The target was a DUF211 domain-containing protein.

Target sequence: MARGIRLLVLDVLKPHQPMVTDLALGLSELEGVDGVNITLVEIDKETENVKITIMGDNLDYEEIVRTIEEFGGVVHSIDMVAAGKRIIEEEETPQDKLEEY

Starting nanobody (VHH), numbered sequentially along the chain: EVQLQASGGGLVQAGGSLRLSCAASRSISSFLLMGWYRQAPGKQRELVASITSRDSTYYPDSVKGRFAISRDNAENTVYLQMNSLKPEDTAVYYCNTVTRDKETFWGQGTQVTVSS

Predicted structure:
């Protein structure tokens, strides 16, 4: 089981071209990437805001950013990152459940 | 609010060069994405160059190798160097920016006319 960064959720802004399909394929070809999801969040006149979810093993963030930029996009923020053997997703914590009392 | 002022358009013969400037009303180091677009009569507006806050650039195939986008943070200005101009490059050119708050601002167009 590989280690390192296993999950990245990125908030990305890009011009409408090139299309998100090209970007998804480009990202999916990177070493360590098991899968890519790109979801449109908001569209403007000439730009769009997408959420890019990348899962894999030992993901190279700088290489991912460089690839996004080659397709005309820019990373606005990292919305989620997970590393290590087990992916722990942001869900209700034990602390949150205690507050329900 | 961001105000953008595009300039540098004009009439040029085919094979010539022009440099467009896009001056911003505030620091361009705060911009996430900056771009140049063009629109010819009867055609859709199209991206011709973009530059990110990390200075990564993108060009569509129609202008790649002929156009170069750059920026000067000290002058709050983004540039488009257009070389080897062709009559089909004739259009109104617009600059835009997307701020880190995800707001988009556009400059007024500047006419570029390339004669054969």
């Amino acid at each position: 089981m590989a280690r390192g960064i296993r999950l990245l959720v990125l908030d990305v802004l890009k011009p409408h071209q090139p299309m998100v399909t090209d970007l998804a394929l480009g990202l999916s070809e990177l070493e360590g990437v098991d899968g890519v999801n790109i979801t449109l969040v908001e569209i403007d006149k000439e730009t769009e805001n997408v959420k890019i979810t990348i899962m894999g093993d030992n993901l190279d963030y700088e290489e991912i950013v460089r690839t996004i930029e080659e397709f005309g996009g820019v990373v606005h923020s990292i919305d989620m990152v997970a590393a290590g053997k087990r992916i722990i997703e942001e869900e209700e914590t034990p602390q949150d459940k205690l507050e329900e009392y | 609010e961001v105000q953008l002022q595009a300039s540098g358009g004009g009439l040029v013969q085919a094979g010539g060069s022009l440099r467009l400037s896009c001056a911003a009303s505030r620091s361009i180091s705060s911009f996430l994405l900056m771009g140049w677009y063009r629109q010819a009569p009867g055609k859709q507006r199209e991206l011709v160059a973009s530059i990110t806050s990390r200075d990564s650039t993108y060009y569509p195939d129609s202008v790649k190798g002929r156009f170069a986008i750059s920026r000067d943070n000290a002058e709050n200005t983004v540039y488009l160097q257009m070389n080897s101009l062709k009559p089909e490059d004739t259009a109104v050119y617009y600059c835009n920016t997307v701020t880190r708050d995800k707001e988009t601002f556009w400059g007024q167009g500047t006419q570029v006319t390339v004669s054969s």

Nothing here rests on a binding measurement; every structure and outcome is a prediction.

## Design 1: T57I

The starting nanobody was the first incumbent, the design to beat. T57I altered a CDR2 residue that only grazed the target's E69. The mutation was predicted to be harmful and was dropped. The complex could no longer be modelled with confidence, which so marginal a contact did not explain.

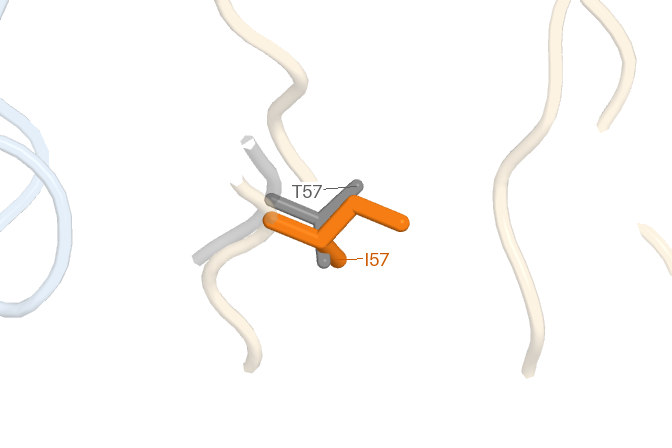
The T57I site, with no target residue near enough to draw; in the close-ups, old side chains are gray, new ones orange and target residues blue. In every panel, a dashed line is a polar contact in that particular model; the text goes by what most predictions agree on, which may be fewer bonds.

## Design 2: L32K

In CDR1, L32 rested against V74 and H76 on a target strand. Replacing it with lysine was predicted to weaken binding greatly, and the incumbent stood. No reliable binding arrangement emerged. A charged amine was probably a poor fit for a patch that had accommodated a nonpolar leucine.

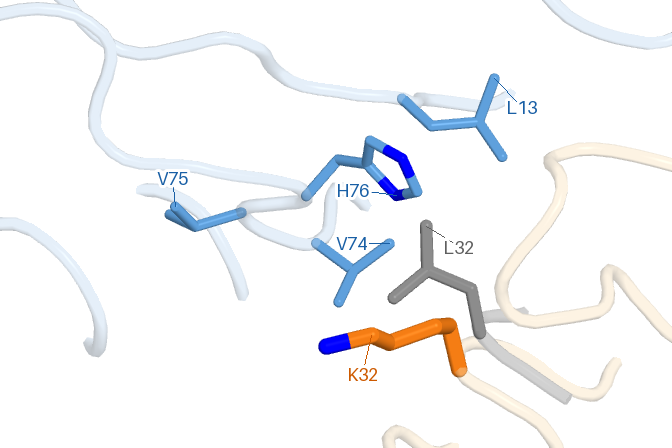
L32K beside the target's L13, V74, V75 and H76.

## Design 3: L33I/S53R/T57I

L33 in CDR1 touched the target's P15, while S53 and T57 in CDR2 brushed V74 and E69, respectively. Together, the three mutations were predicted to be very harmful and were discarded. The nanobody's placement became uncertain. T57I had been unfavorable alone, but the contributions of the other two could not be separated.

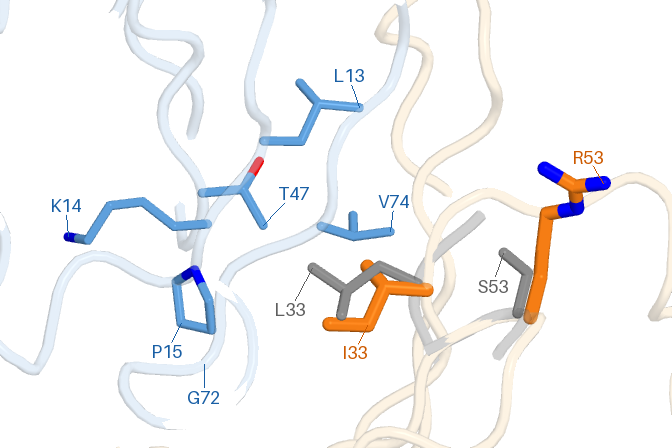
L33I and S53R laid onto the earlier pose, near the target's L13, P15, G72 and V74.

## Design 4: T52N

T52, in CDR2, lay against the target's V74. Asparagine here was predicted to strengthen binding, and this design became the incumbent.

N52 kept the V74 contact and added a hydrogen bond to E69 on the target's helix. Its amide extends farther than a threonine hydroxyl, which probably brought the carboxylate within reach. Other binder residues adjusted too: L33 moved from P15 to L13, Y58 gained F71, V98 gained L13, and K102 lost L13. The benefit may have come partly from this resettling.

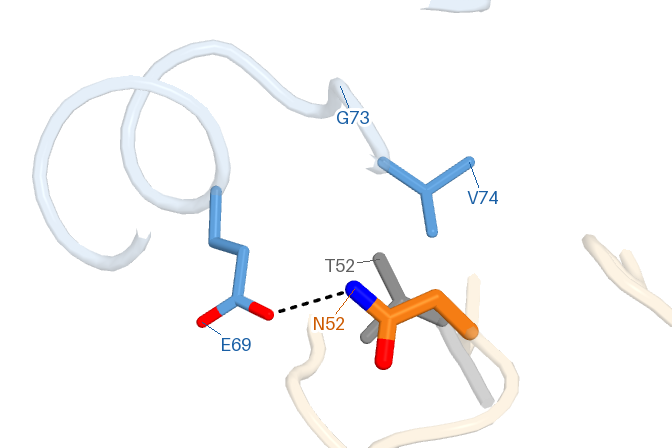
T52N with the target's E69, G73 and V74.

## Design 5: N52A/S53M/S56H

Three CDR2 residues changed at once. N52 had bonded to the target's E69 and touched V74, S53 had skimmed V74, and S56 had leaned on E69. The combination was predicted to weaken binding severely, so it was not kept.

The nanobody adopted a different pose, with A52 just reaching P15 and G72, M53 lying along G72, G73 and V74, and H56 meeting P18. None of the three touched E69. Losing that anchor may have let the loop slide, although no single mutation could be blamed.

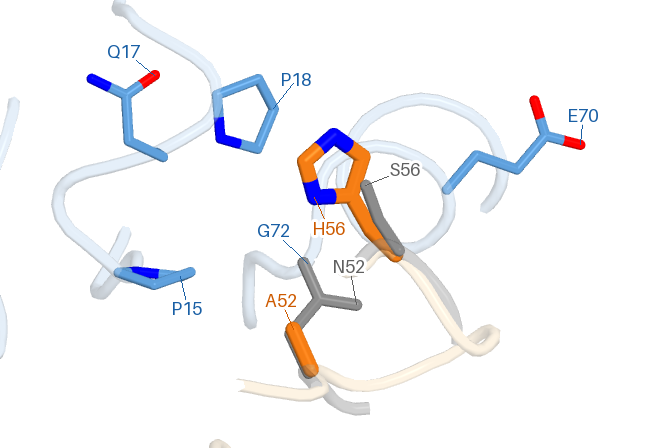
S56H and N52A, with the old binder laid onto the new pose, near the target's P15, Q17, P18, E70 and G72.

## Design 6: K102Y

K102 in CDR3 formed a salt bridge with the target's D11, hydrogen-bonded to N49, and lay against N49 and H76. Its replacement by tyrosine was predicted to be helpful, giving a new incumbent that carried T52N/K102Y.

Y102 hydrogen-bonded to both D11 and N49, and fitted against those two residues, L13 and H76. The salt bridge was evidently dispensable. A rigid ring tipped with a hydroxyl probably suited these strands because it covered nonpolar surface while still satisfying the polar groups.

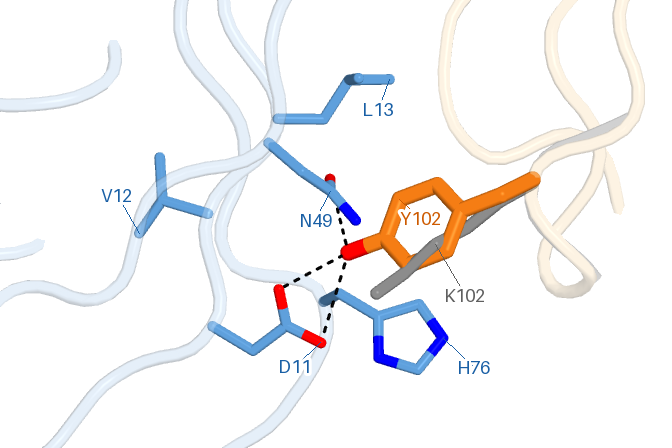
K102Y among the target's D11, V12, L13, N49 and H76.

## Design 7: R54Q

From CDR2, R54 made salt bridges to E62 and E69 and lay against V65, all on the target's helix. Glutamine was predicted to be very harmful and was rejected. The model gave no dependable pose. Being shorter and neutral, glutamine presumably could not replace a positive group that engaged two glutamates at once.

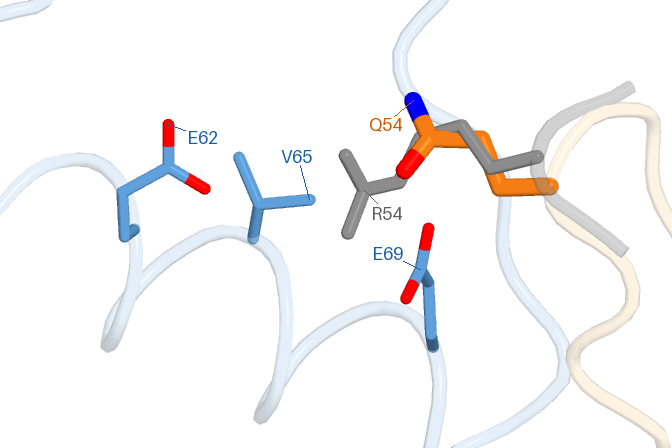
R54Q facing the target's E62, V65 and E69.

## Design 8: L33V

In the incumbent, L33 of CDR1 contacted the target's L13 and V74. Shortening it to valine was predicted to weaken binding sharply, and leucine stayed. The docking geometry became uncertain. Valine has less reach and branches closer to the backbone, so with these neighbors it may have left the nonpolar patch poorly filled.

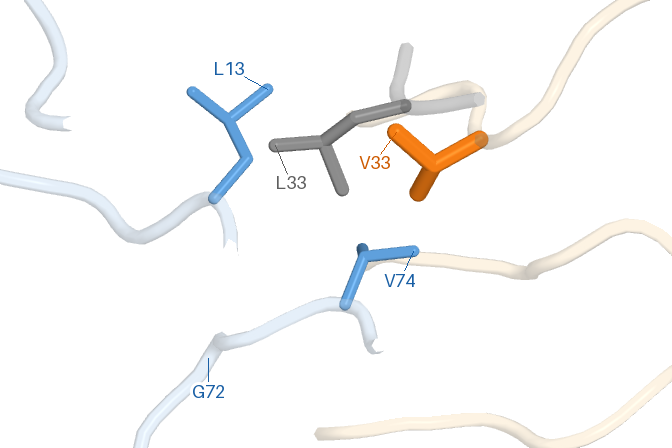
L33V near the target's L13, G72 and V74.

## Design 9: S53P

S53 in CDR2 made only glancing contact with the target's V74. Proline was predicted to be harmless but offered no clear gain, so the incumbent was retained. P53 touched V74 just as lightly. The loop apparently tolerated proline's restricted backbone and had little need of the serine hydroxyl.

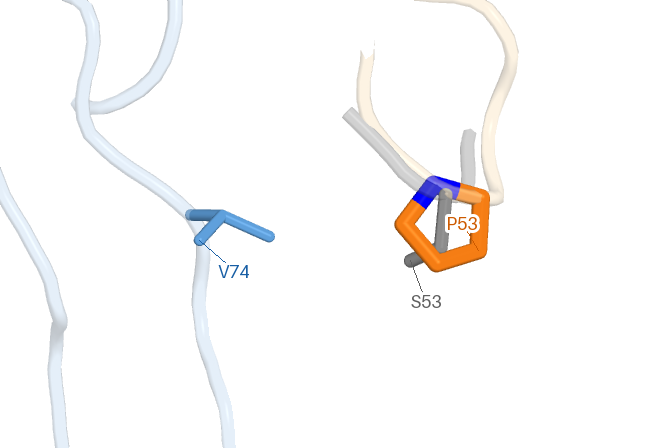
S53P next to the target's V74.

## Design 10: L32V/L33V/N52G

L32 and L33 both met the target's L13 and V74, with L32 also reaching H76, while N52 bonded to E69 and touched V74. Trimming all three was predicted to be highly harmful, and none of the mutations was kept. No convincing complex was obtained. Removing nonpolar bulk and a hydrogen bond together probably cost too much, though the share of each was unknown.

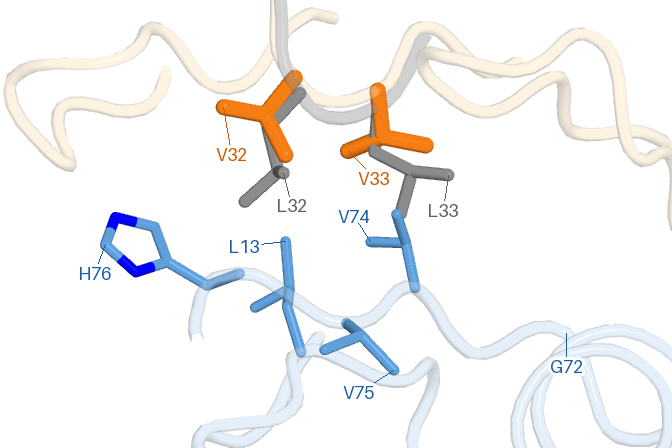
L32V and L33V laid onto the earlier pose, by the target's L13, V74, V75 and H76.

## Design 11: R54D

This mutation reversed the charge of the CDR2 arginine that paired with the target's E62 and E69 and touched V65. Binding was predicted to weaken drastically, leaving the incumbent in place. The nanobody shifted to another pose, in which D54 had no consistent partner. Besides forfeiting both salt bridges, aspartate was probably repelled by the acidic helix.

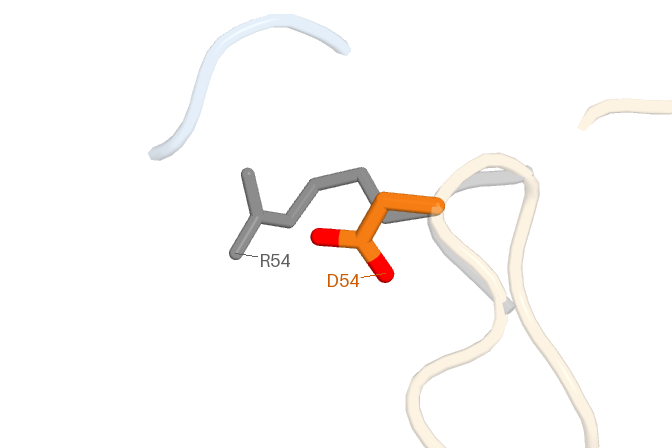
R54D, with the old binder laid onto the new pose and no target residue near enough to draw.

## Design 12: S56K

S56 in CDR2 sat against the target's E69 and hydrogen-bonded to it. A lysine there was predicted to be harmful and was not adopted. K56 still touched E69 but lost the hydrogen bond and formed no salt bridge. The short serine probably placed its donor where the long lysine could not, despite lysine's complementary charge.

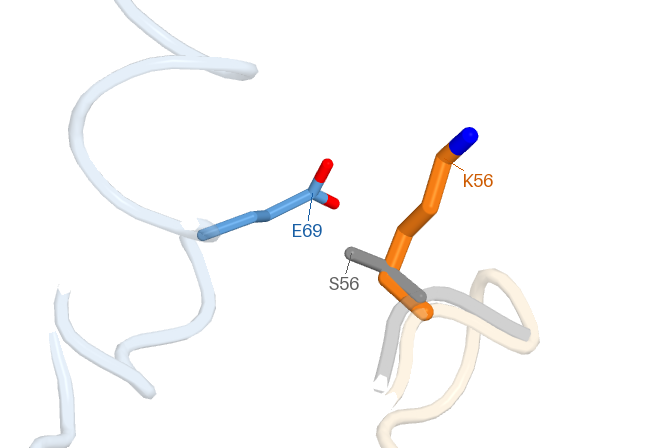
S56K alongside the target's E69.

## Design 13: L33V/S53P/T57S

L33 lay against the target's L13 and V74, whereas S53 and T57 had only faint contacts with V74 and E69, respectively. This set was predicted to strengthen binding, and all three mutations joined T52N/K102Y in the new incumbent.

V33 only brushed L13 and V74, and neither P53 nor S57 held a lasting target contact, so the contacts did not explain the gain. Alone, L33V had been very unfavorable and S53P neutral, and T57S had not been tried separately. The mutations may have acted jointly on loop shape. The effect of valine at position 33 evidently depended on its surroundings.

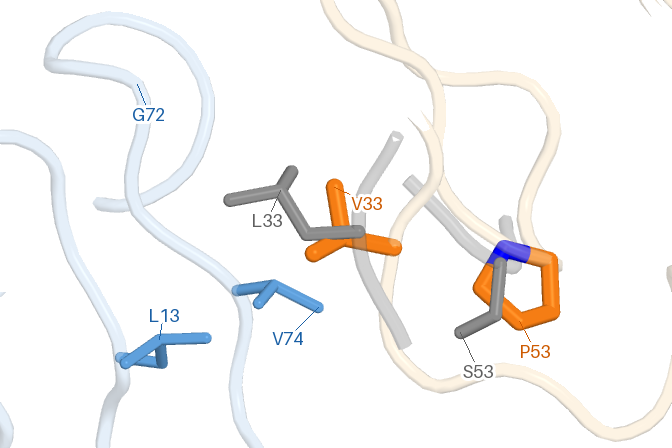
L33V and S53P near the target's L13, G72 and V74.

## Design 14: Y102Q

Y102 in CDR3 hydrogen-bonded to the target's D11 and N49 and covered L13 and H76. Exchanging it for glutamine was predicted to be very harmful, so tyrosine remained. The nanobody could not be placed reliably. Glutamine can form hydrogen bonds, but it probably lacked the reach and contact surface that both tyrosine and lysine had supplied.

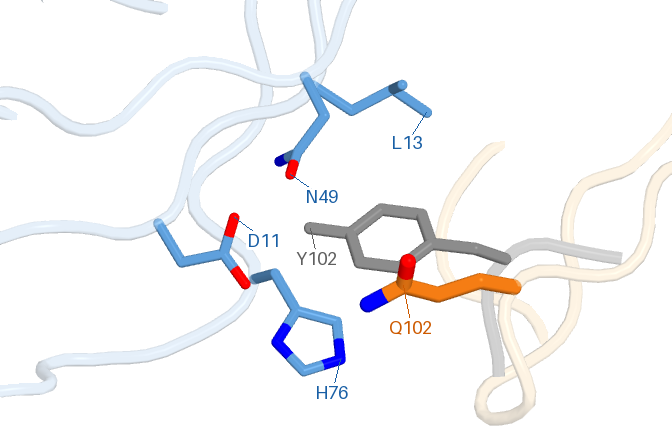
Y102Q laid onto the earlier pose, with the target's D11, L13, N49 and H76.

## Design 15: R100S

R100 in CDR3 was tied to the target's H76 by hydrogen bonding that involved the backbone of each residue. Serine was predicted to weaken binding substantially and was set aside. No well-defined pose remained. Since serine has the same backbone groups, the contacts did not readily explain the loss; arginine may have helped shape the loop or complemented the target's overall negative charge.

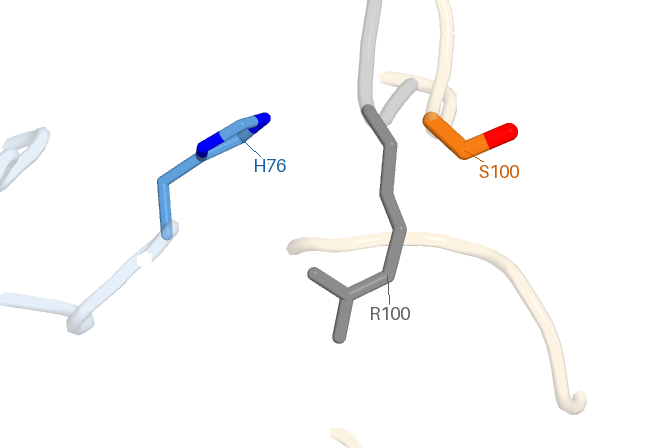
R100S laid onto the earlier pose, beside the target's H76.

## Design 16: R54K/Y58S/R100N

R54 bridged the target's E62 and E69, Y58 in CDR2 spread over P18, E70, F71 and G72, and R100 bonded to H76. The triple mutation was predicted to be severely harmful, and the incumbent held. The model settled on no trustworthy arrangement. With three contact sites disturbed together, the result could not show whether lysine alone might substitute for R54.

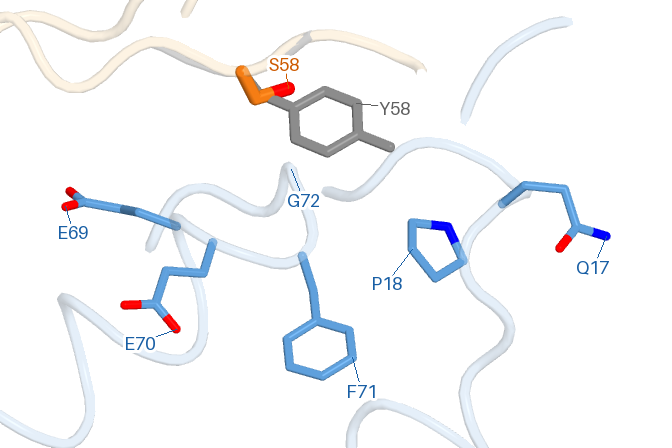
Y58S laid onto the earlier pose, near the target's P18, E70, F71 and G72.

## Design 17: R100P

Here proline replaced the CDR3 arginine that hydrogen-bonded to the target's H76. The mutation was predicted to be harmful, though less so than serine, and was not carried forward. P100 kept a bond to H76 through its own backbone, but the bond to the H76 backbone disappeared. Proline has no hydrogen bond donor, which could account for that loss, while its rigidity may have preserved the loop better than serine did.

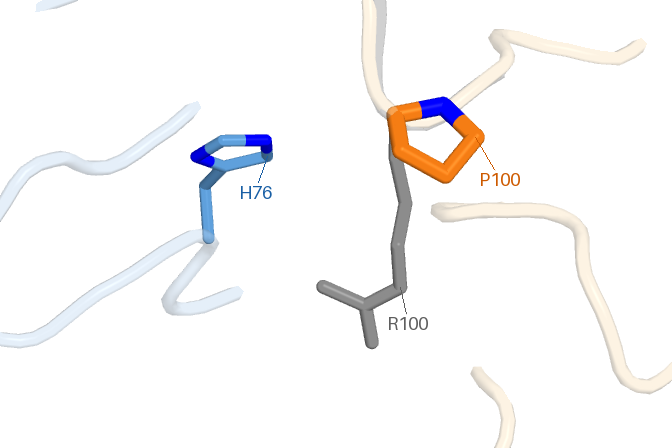
R100P beside the target's H76.

## Design 18: Y58D

The CDR2 residue Y58 lay across the target's P18 and the end of the helix, at E70, F71 and G72. With aspartate in its place, binding was predicted to weaken greatly, so the incumbent was unchanged. Confidence in the pose was lost. The mutation removed a broad aromatic surface and probably brought a negative charge too near E69 and E70.

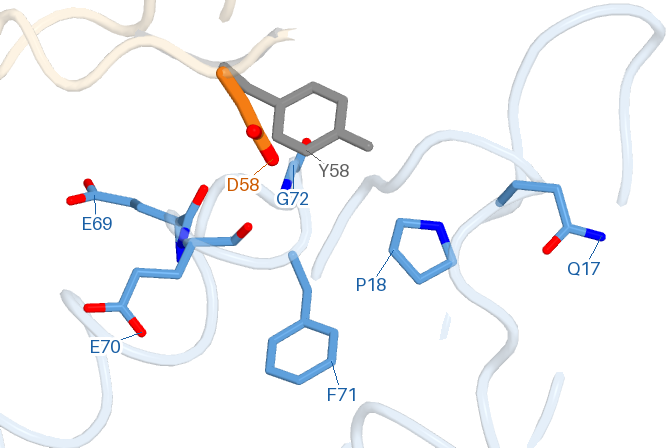
Y58D laid onto the earlier pose, with the target's P18, E69, E70, F71 and G72.

## Design 19: L32Q/R54L/S56G

L32 covered the target's L13, V74 and H76, R54 paired with E62 and E69, and S56 hydrogen-bonded to E69. Changing all three was predicted to be very harmful, and the design was rejected. It yielded no credible binding geometry. A nonpolar contact residue had become polar and two partners of E69 had been removed; any or all of these changes could have been responsible.

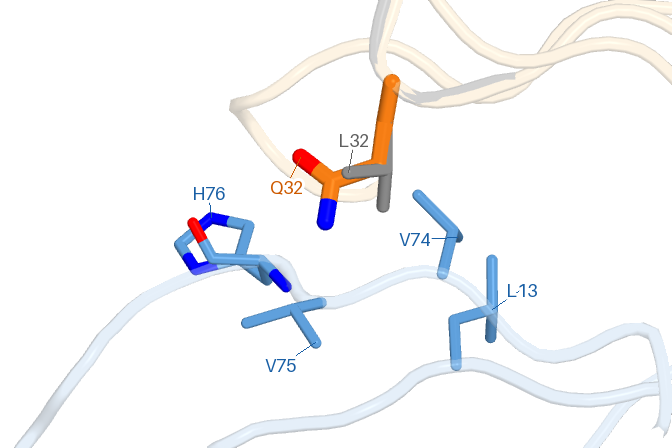
L32Q laid onto the earlier pose, against the target's L13, V74, V75 and H76.

## What the target favors

The best design overall was design 13, which differed from the start by L33V/T52N/S53P/T57S/K102Y. It had a confidently modelled interface and was predicted to bind far better than the starting nanobody.

Final sequence: EVQLQASGGGLVQAGGSLRLSCAASRSISSFLVMGWYRQAPGKQRELVASINPRDSSYYPDSVKGRFAISRDNAENTVYLQMNSLKPEDTAVYYCNTVTRDYETFWGQGTQVTVSS

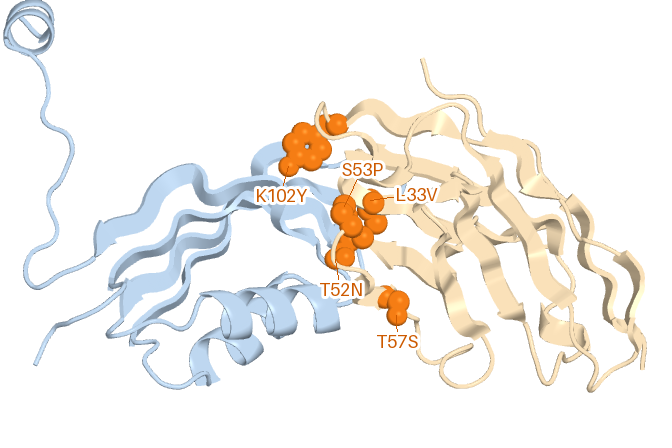
The final complex, with the target pale blue, the binder pale orange and the side chains that differ from the start shown as orange spheres.

Against the target's acidic helix, the predictions favored arginine at binder position 54, spanning E62 and E69, supported by short, neutral hydrogen bond donors, N52 and S56, directed at E69. Beside them, they favored the broad ring of Y58 over P18 and the end of the helix.

On the target's strands, the predictions favored nonpolar coverage of L13 and V74, supplied by the binder's L32 with help from V98 at L13. Tyrosine was the best residue tried at position 102, combining surface contact with hydrogen bonds to D11 and N49, and arginine was the best at position 100, next to H76. The framework contacts, Y37 and W106 with the target's E46 and L47 with its P15, were present at both start and finish but were never tested.

The predictions argued against acidic residues at binder positions 54 and 58, lysine at 32 or 56, isoleucine at 57, glutamine at 54 or 102, and serine or proline at 100. Positions 33, 53 and 57 contributed little direct contact in the final design, and the predictions favored V33, P53 and S57 as a set, with valine at 33 to be avoided as a lone change.